# Mutating an antibody against alanine–tRNA ligase

Alanine–tRNA ligase attaches alanine to its tRNA. This target, possibly a single domain of the enzyme, came from a marine sediment metagenome. The site was mostly a face of β-strands, with hydrophobic side chains beside a glycine-rich stretch and helices at the edges.

Target sequence: MTDLIRDRLKSVVVVLGTVYENKPVFLAAVTPDLTARGYNAGEIVKRVAEVAGGGGGGKAGLAQAGGKHKDKLDEALRLVRKLV

Starting antibody Fv: VH: EVQLVESGAEVKKPGASVKVSCKASGYTSGIKVITWVRQAPGQGLEWMGWIIPIIGMTNYAQRLQGRVTMTTDTSTSTAYMELRSLRSDDTAVYYCARIAFTSGSNYHGFYDPWGQGTLVTVSS VL: DIQMTQSPSSLSASVGDRVTITCRASQSVSNYLNWYQQKPGKAPKLLISAASNLASGVPSRFSGSGSGTDFTLTISSLQPDDFATYYCQQSYSYYDTFGQGTKLEIK

Predicted complex (target, then binder):
């Protein structure tokens, strides 16, 4: 089932979050068709990390950012739904 | 102290496929992204694509679309790169590397560490 | 794709010389520019990230500068261990690209 779902979702924005060394870390990835339409993984992950007191950036297709407040991890990830 | 170890050298005929493995060990940091880069004899480095192992999301270089597949087995911490319909100009050393990011407010991706490289020779 | 052009393609220099290698991007990559060192038969090794950030364990005689389209790798006093090929790499666009490399030979 997972392989079939991934094959059908060729255009995607993904944001992953975890806690590393007591700080939240976020990774955003955007498929190339969406970057051609103006989606930017760097802007997404920057907005998400700001909720956790951090910042970030990166390239349109793949970017990482960090925060300061691990207790804000879930709140930061909930913002993704509003950005996409 | 992440280490990446690749599978052994391969000799293939045109039209065949090759699958190179890249096993990660000692990994303790963040979200992992694995990239593949090849280098033809006497030539420069050519980026092939990346994969995010935990979710299987990939991004391939445009000139390799349709011929390359990158996969992972998270239970063994191993990434794979398969190149199909091989041609003589696919002869190269194939490297895997981890994409890491600088710390601070502007995270910049870079490749560190690299695997030792896998020579794939395609000859008729 | 963003084209990365290195200059020179090769050069010879003596121990103690100051060496400068340049990398030009076909369009702005901001400071998303990395430098790698590769010795014969070995994998590339990161030297500099984000145009100017020296990687852990890299000697301070290496430095990087630049932003936008023009970037420079400098070795302030060349040592025998610096005999290698050097590659720049942009990580700005969706598709990463490398410069063609600069081979540094020591007399």
């Amino acid at each position: 089932m997972t392989d079939l779902i991934r094959d059908r979702l060729k255009s995607v924005v993904v944001v992953l979050g975890t806690v590393y060394e007591n700080k939240p870390v976020f990774l955003a990835a955007v498929t190339p068709d969406l970057t051609a339409r103006g989606y930017n993984a760097g802007e997404i992950v920057k907005r998400v990390a700001e909720v956790a007191g951090g910042g970030g950036g990166g390239k349109a297709g793949l970017a990482q950012a960090g925060g300061k407040h691990k207790d804000k991890l879930d709140e930061a990830l909930r913002l993704v739904r509003k950005l996409v | 102290e992440v280490q990446l170890v690749e599978s052994g050298a391969e000799v293939k005929k045109p039209g065949a496929s090759v699958k190179v493995s890249c096993k990660a060990s000692g990994y303790t940091s963040g979200i992992k992204v694995i990239t593949w880069v090849r280098q033809a004899p006497g030539q420069g480095l050519e980026w092939m694509g990346w994969i995010i192992p935990i979710i299987g999301m990939t991004n391939y270089a445009q000139r390799l679309q349709g011929r390359v597949t990158m996969t992972t087995d998270t239970s063994t911490s191993t990434a794979y790169m398969e190149l199909r319909s091989l041609r003589s100009d696919d002869t190269a050393v194939y490297y895997c590397a981890r994409i890491a990011f600088t710390s601070g407010s502007n995270y910049h991706g870079f490749y560190d560490p690299w695997g030792q490289g896998t020579l794939v020779t395609v000859s008729s | 794709d963003i084209q990365m052009t290195q200059s020179p393609s090769s050069l010879s220099a003596s121990v103690g010389d100051r060496v400068t290698i340049t990398c030009r991007a076909s369009q702005s990559v901001s400071n998303y520019l990395n430098w790698y060192q590769q010795k014969p038969g070995k994998a590339p090794k990161l030297l500099i990230s984000a145009a100017s950030n020296l990687a852990s364990g890299v000697p301070s005689r290496f430095s990087g500068s630049g932003s936008g389209t023009d970037f420079t790798l400098t070795i302030s006093s060349l040592q025998p261990d610096d005999f290698a090929t050097y590659y720049c790499q942009q990580s700005y666009s969706y598709y990463d690209t490398f410069g063609q490399g600069t081979k540094l030979e020591i007399k």

Structures and binding outcomes alike were computed, not measured. Numbering is sequential along each chain, rather than by an antibody scheme. HC and LC mark the antibody's heavy and light chains; residues with neither label belong to the target. Each mutant was made from the best design so far, the incumbent, and compared with it.

## HC Ile31Leu and LC Tyr32Phe

This mutant was predicted to bind about as well as the start. HC Leu31 kept Leu16 and Thr18 but traded Leu27 for Val25. LC Phe32, lacking a hydroxyl, lost the hydrogen bond to the Gly58 backbone while packing against Gly58 and Lys59. HC Tyr107 also lost its bond to Gly66. Gains and losses may have cancelled, and neither mutation was kept.

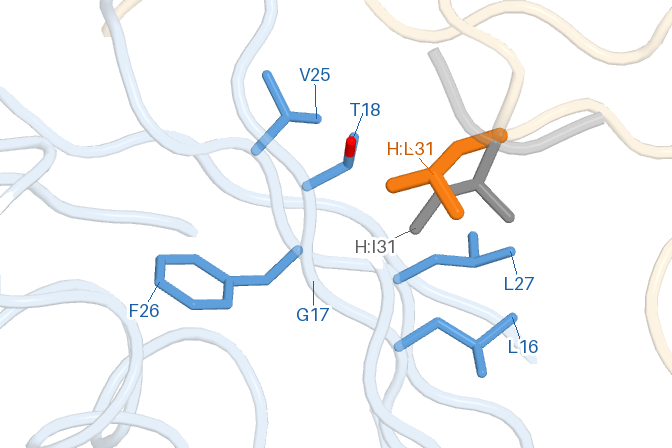
HC Ile31Leu near Leu16, Thr18, Val25 and Leu27, with the old side chain gray, the new one orange and target residues blue. The close-ups each come from a single predicted structure, whose polar contacts are dashed; the description keeps to bonds found in a majority of the models.

## HC Gly30Glu and HC Ile99His

With this pair, predicted affinity held steady. HC Gly30 had grazed Tyr20, and the glutamate found no lasting partner. HC His99 packed against Leu62, which the isoleucine had only brushed, but the incumbent stayed.

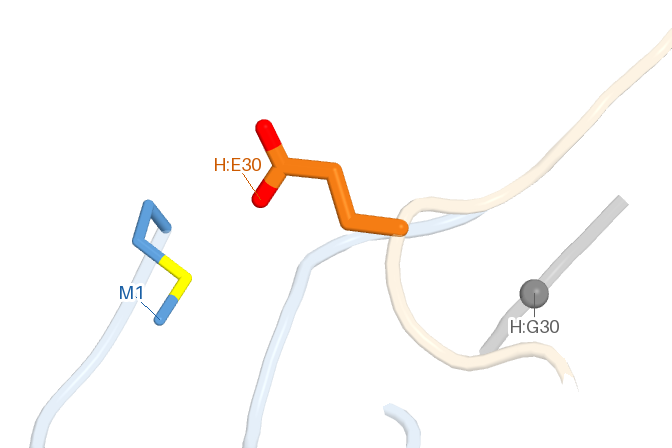
HC Gly30Glu near Met1, with the old binder laid onto the new pose.

## HC Ser105His, LC Ser93Thr and LC Asp96Tyr

According to the model, these mutations probably lowered affinity, and they were dropped. HC Ser105 had shared a backbone hydrogen bond with Gly56, LC Ser93 had skimmed Lys59, and LC Asp96 had formed a salt bridge with that lysine. The mutant could not be placed reliably on the target. Losing the charge pair was a plausible cause, though untested alone.

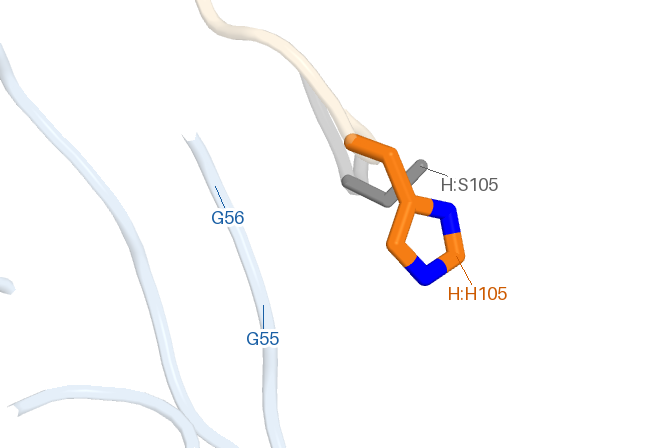
HC Ser105His beside Gly55 and Gly56.

## HC Asn106His

This mutant was expected to be about as able to bind as the incumbent. The asparagine had only grazed Gly56, and the histidine made no consistent contact, so little seemed at stake. HC Tyr27 gained packing against Tyr20, but the mutation was not kept.

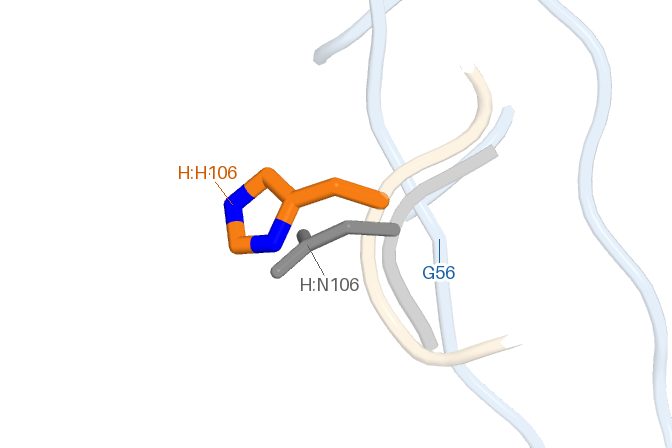
HC Asn106His beside Gly56.

## HC Ser105Gly

Computed affinity was maintained with HC Ser105Gly, leaving the incumbent in place. The backbone bond to Gly56 gave way to faint contact with Gly56 and Gly57, suggesting that it was dispensable.

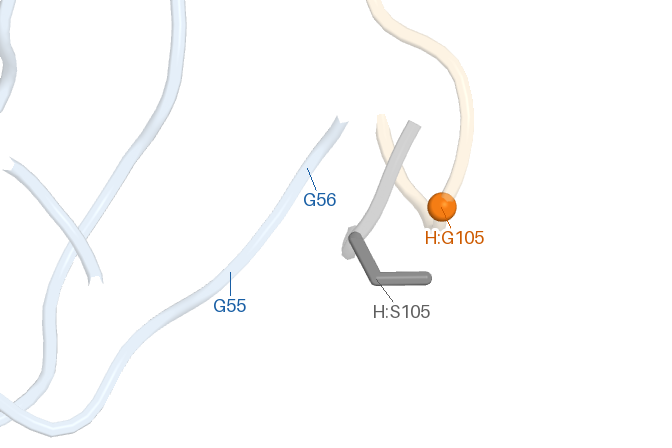
HC Ser105Gly beside Gly55 and Gly56.

## HC Gly30Pro and LC Tyr32Trp

The model suggested that this pair boosted affinity, and it became the incumbent. HC Pro30 packed against Thr18, where glycine had only brushed Tyr20. LC Trp32 gave up the hydrogen bond to Gly58 and lay against Gly58 and Lys59. HC Tyr27 also met Tyr20, and HC Val33 met Leu62.

Proline may have steadied its loop, while the broad indole may have covered the exposed backbone better than tyrosine or phenylalanine. Their contributions could not be separated.

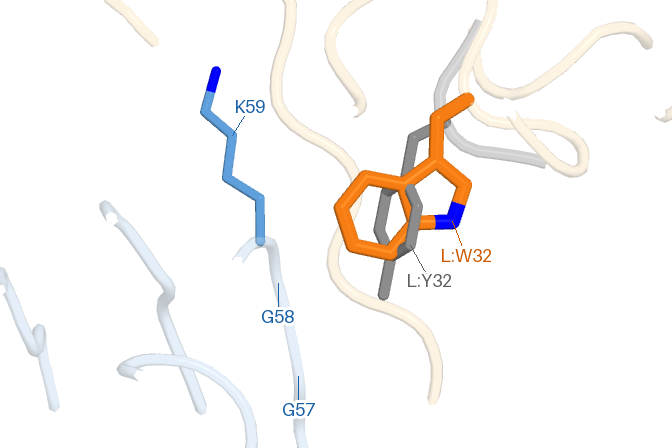
LC Tyr32Trp beside Gly57, Gly58 and Lys59.

## LC Asn53Ser

This mutant was predicted to bind much like the incumbent and was set aside. Neither side chain made steady contact with the target, and a new contact between HC Ile55 and Arg6 brought no evident benefit.

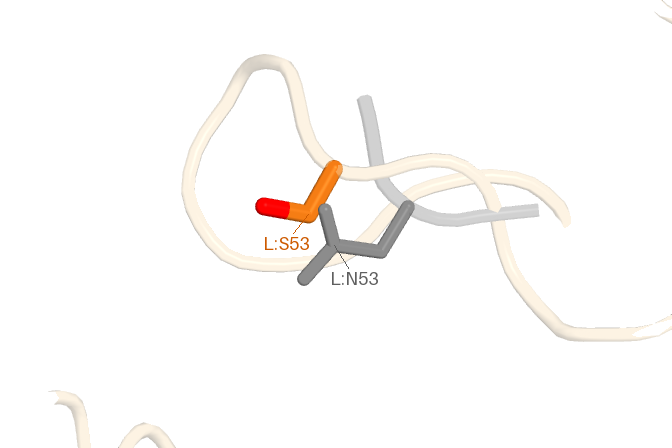
LC Asn53Ser, with no target residue close enough to draw.

## HC Tyr27Ala

Modelled affinity was essentially unchanged by HC Tyr27Ala. The ring had packed against Tyr20, which alanine scarcely reached, so this aromatic pairing apparently contributed little. The tyrosine stayed.

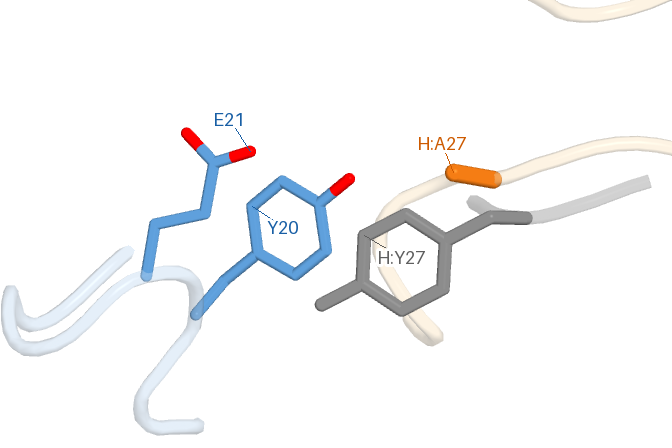
HC Tyr27Ala beside Tyr20 and Glu21.

## LC Tyr94Asp

By the model's estimate, LC Tyr94Asp raised affinity, and it was carried forward. Tyrosine had hydrogen-bonded to the Val30 backbone and packed against Thr31, Pro32 and Gly61. Aspartate kept Pro32 and instead contacted Thr35, forming a hydrogen bond, while LC Tyr95 settled against Pro32. A short acceptor seemed to suit the helix's threonine hydroxyl, and may have made room for the neighboring ring.

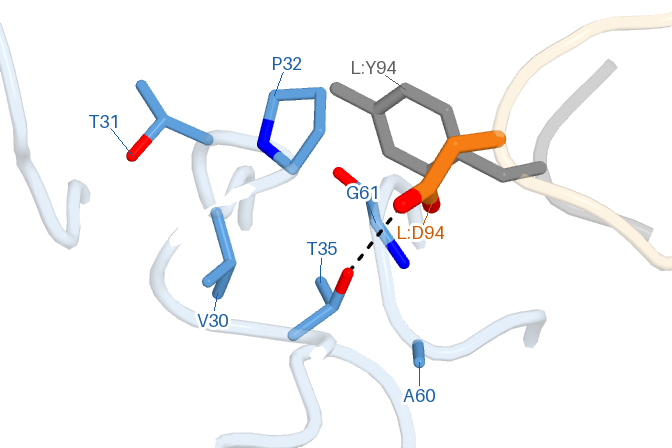
LC Tyr94Asp near Val30, Thr31, Pro32, Thr35 and Gly61.

## HC Phe101Ala

This mutant was expected to bind about as well as the incumbent, and was not kept. Phenylalanine had covered Leu27, Leu62, Ala63 and Gln64; alanine retained only Gln64. A new bond from the HC Ile99 backbone to Gln64 may have compensated, but the contacts did not fully explain this tolerance.

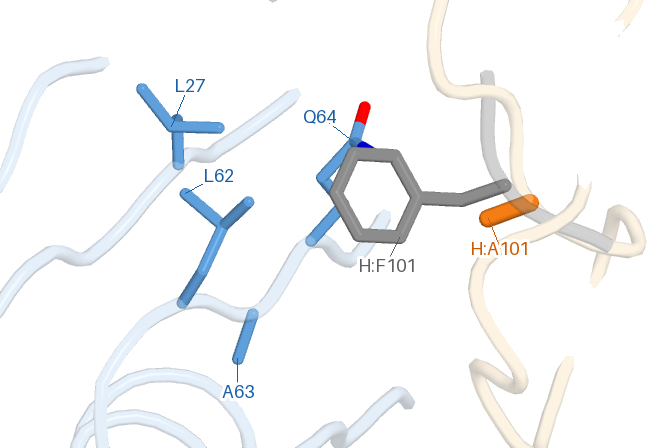
HC Phe101Ala near Leu27, Leu62, Ala63 and Gln64.

## HC Trp50Gln and HC Tyr107Gln

Predicted affinity worsened with the two glutamines, and both were discarded. HC Trp50 had packed against Leu62, which its replacement hardly reached. HC Gln107 lost the tyrosine's bond to Gly55 and its packing along Gly55 to Gly57, but hydrogen-bonded to Gly57 and Gln64. HC Phe101 lost Ala63. Perhaps the new polar bonds could not repay the lost aromatic cover, particularly over greasy Leu62.

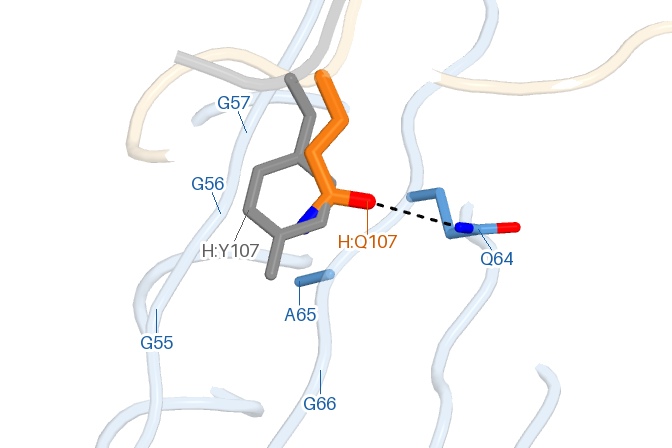
HC Tyr107Gln near Gly55, Gly56, Gly57, Gln64 and Ala65.

## HC Ile55Phe and LC Ser93Thr

The model indicated that this pair cut affinity sharply, so the incumbent stayed. Locally, little changed: HC Phe55 still packed against Val14 and Leu16, and LC Thr93 kept its backbone bond to Lys59. LC Ser91 even gained a bond to Lys59, but LC Asp94 lost both Pro32 and Thr35. Either the bulkier ring or the branched threonine next door could have displaced it.

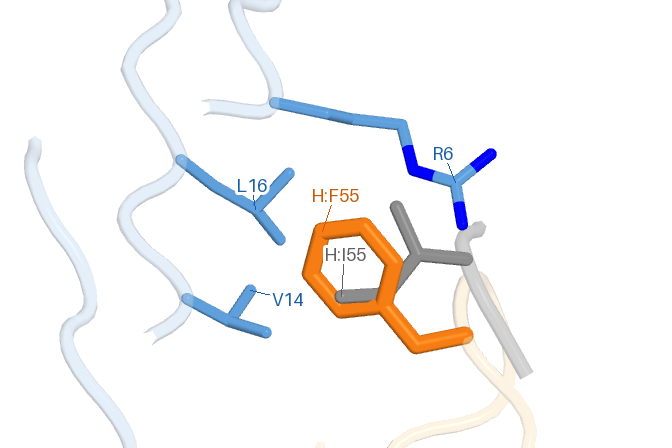
HC Ile55Phe near Arg6, Val14 and Leu16.

## HC Ile31Leu and HC Gly104Asp

This mutant was predicted to be better able to bind, and became the incumbent. HC Leu31 retained Leu16, Thr18, Val25 and Phe26, added Gly17 and Leu27, and bonded to Gln64 through its backbone. HC Phe101 lost Leu27. HC Asp104, like the glycine before it, had no steady partner.

Leucine's shape may have fitted the strands better now that HC Pro30 preceded it. However, it had brought no gain in its earlier pairing, and the aspartate could have acted indirectly.

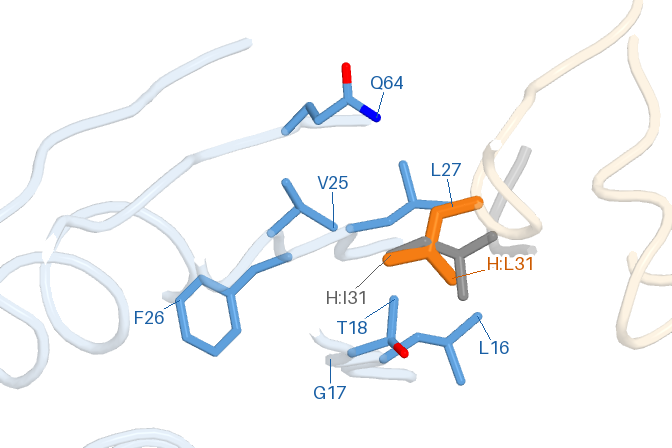
HC Ile31Leu near Leu16, Gly17, Thr18, Val25, Phe26, Leu27 and Gln64.

## HC Tyr107Gly, HC Gly109Ile and LC Ser91Thr

Computed affinity improved with this trio, and all were kept. HC Gly107 surrendered the tyrosine's bond to Gly55 and its packing, merely grazing Gly57 and Gly58. HC Ile109 packed against Lys59 and Leu62, where glycine had made no stable contact. LC Thr91 turned a faint touch on Lys59 into a bond from its backbone.

Elsewhere, HC Ile99 packed against Leu62 and the HC Ser105 backbone bonded to Lys46. The loop may have resettled to bury more nonpolar surface, though no mutation could claim sole credit.

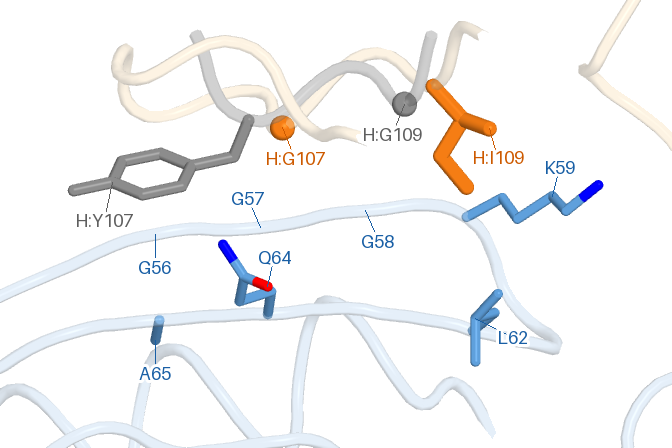
HC Tyr107Gly and HC Gly109Ile near Gly57, Gly58, Lys59 and Leu62.

## HC Ile52Phe, HC Ser105Gln and HC Gly107Leu

In the model, these mutations probably weakened binding, and none was kept. HC Phe52 spread from Leu27 onto Val14, Leu16, Ala28, Ala29 and Leu62, while HC Ile55 lost Leu16. HC Gln105 lost the bond to Lys46 and only brushed Gly56. HC Leu107 packed against Gly56, Gly57 and Gln64, where glycine had touched the target only lightly. The added bulk may have disturbed a good fit despite making more contact.

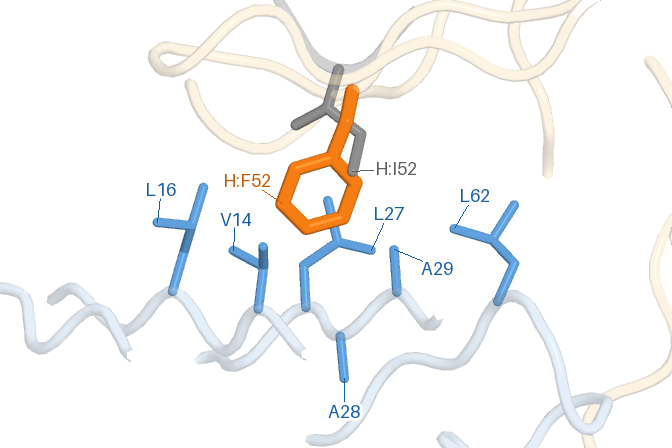
HC Ile52Phe near Val14, Leu16, Leu27, Ala28, Ala29 and Leu62.

## The resulting design

The best design combined HC Gly30Pro, Ile31Leu, Gly104Asp, Tyr107Gly and Gly109Ile with LC Tyr32Trp, Ser91Thr and Tyr94Asp. It had a confidently modelled interface and was predicted to bind far better than the start.

Final sequence: VH: EVQLVESGAEVKKPGASVKVSCKASGYTSPLKVITWVRQAPGQGLEWMGWIIPIIGMTNYAQRLQGRVTMTTDTSTSTAYMELRSLRSDDTAVYYCARIAFTSDSNGHIFYDPWGQGTLVTVSS VL: DIQMTQSPSSLSASVGDRVTITCRASQSVSNWLNWYQQKPGKAPKLLISAASNLASGVPSRFSGSGSGTDFTLTISSLQPDDFATYYCQQTYSDYDTFGQGTKLEIK

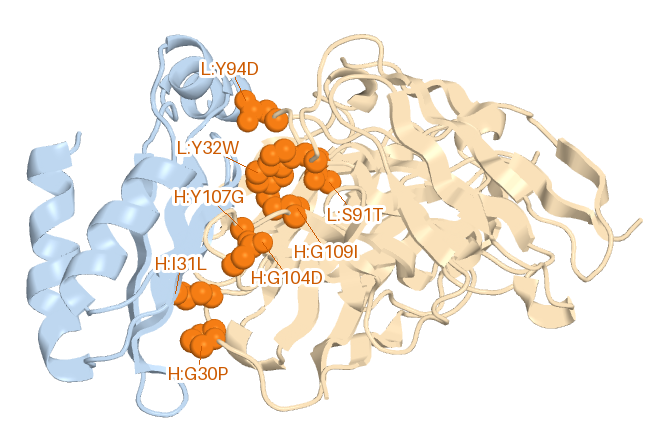
The final complex, with the target pale blue, the binder pale orange and side chains that differ from the start as orange spheres.

## What this target wants

The predictions favored nonpolar cover across the strands: HC Pro30 on Thr18, HC Leu31 over Leu16, Val25 and Leu27, isoleucines at HC 52 and 55, and HC Trp50 and HC Ile109 on Leu62. Around Lys59, they favored the broad ring of LC Trp32, backbone bonds from LC Thr91 and LC Ser93, and the LC Asp96 salt bridge. The clearest single gain was a short acceptor, LC Asp94, facing Thr35.

The rings at HC 27 and 101 appeared dispensable. Phenylalanine at HC 52 or 55, glutamine at HC 50, threonine at LC 93 and loss of the LC 96 charge all appeared in mutants predicted to bind worse. They are worth avoiding, although each was tried only in combination.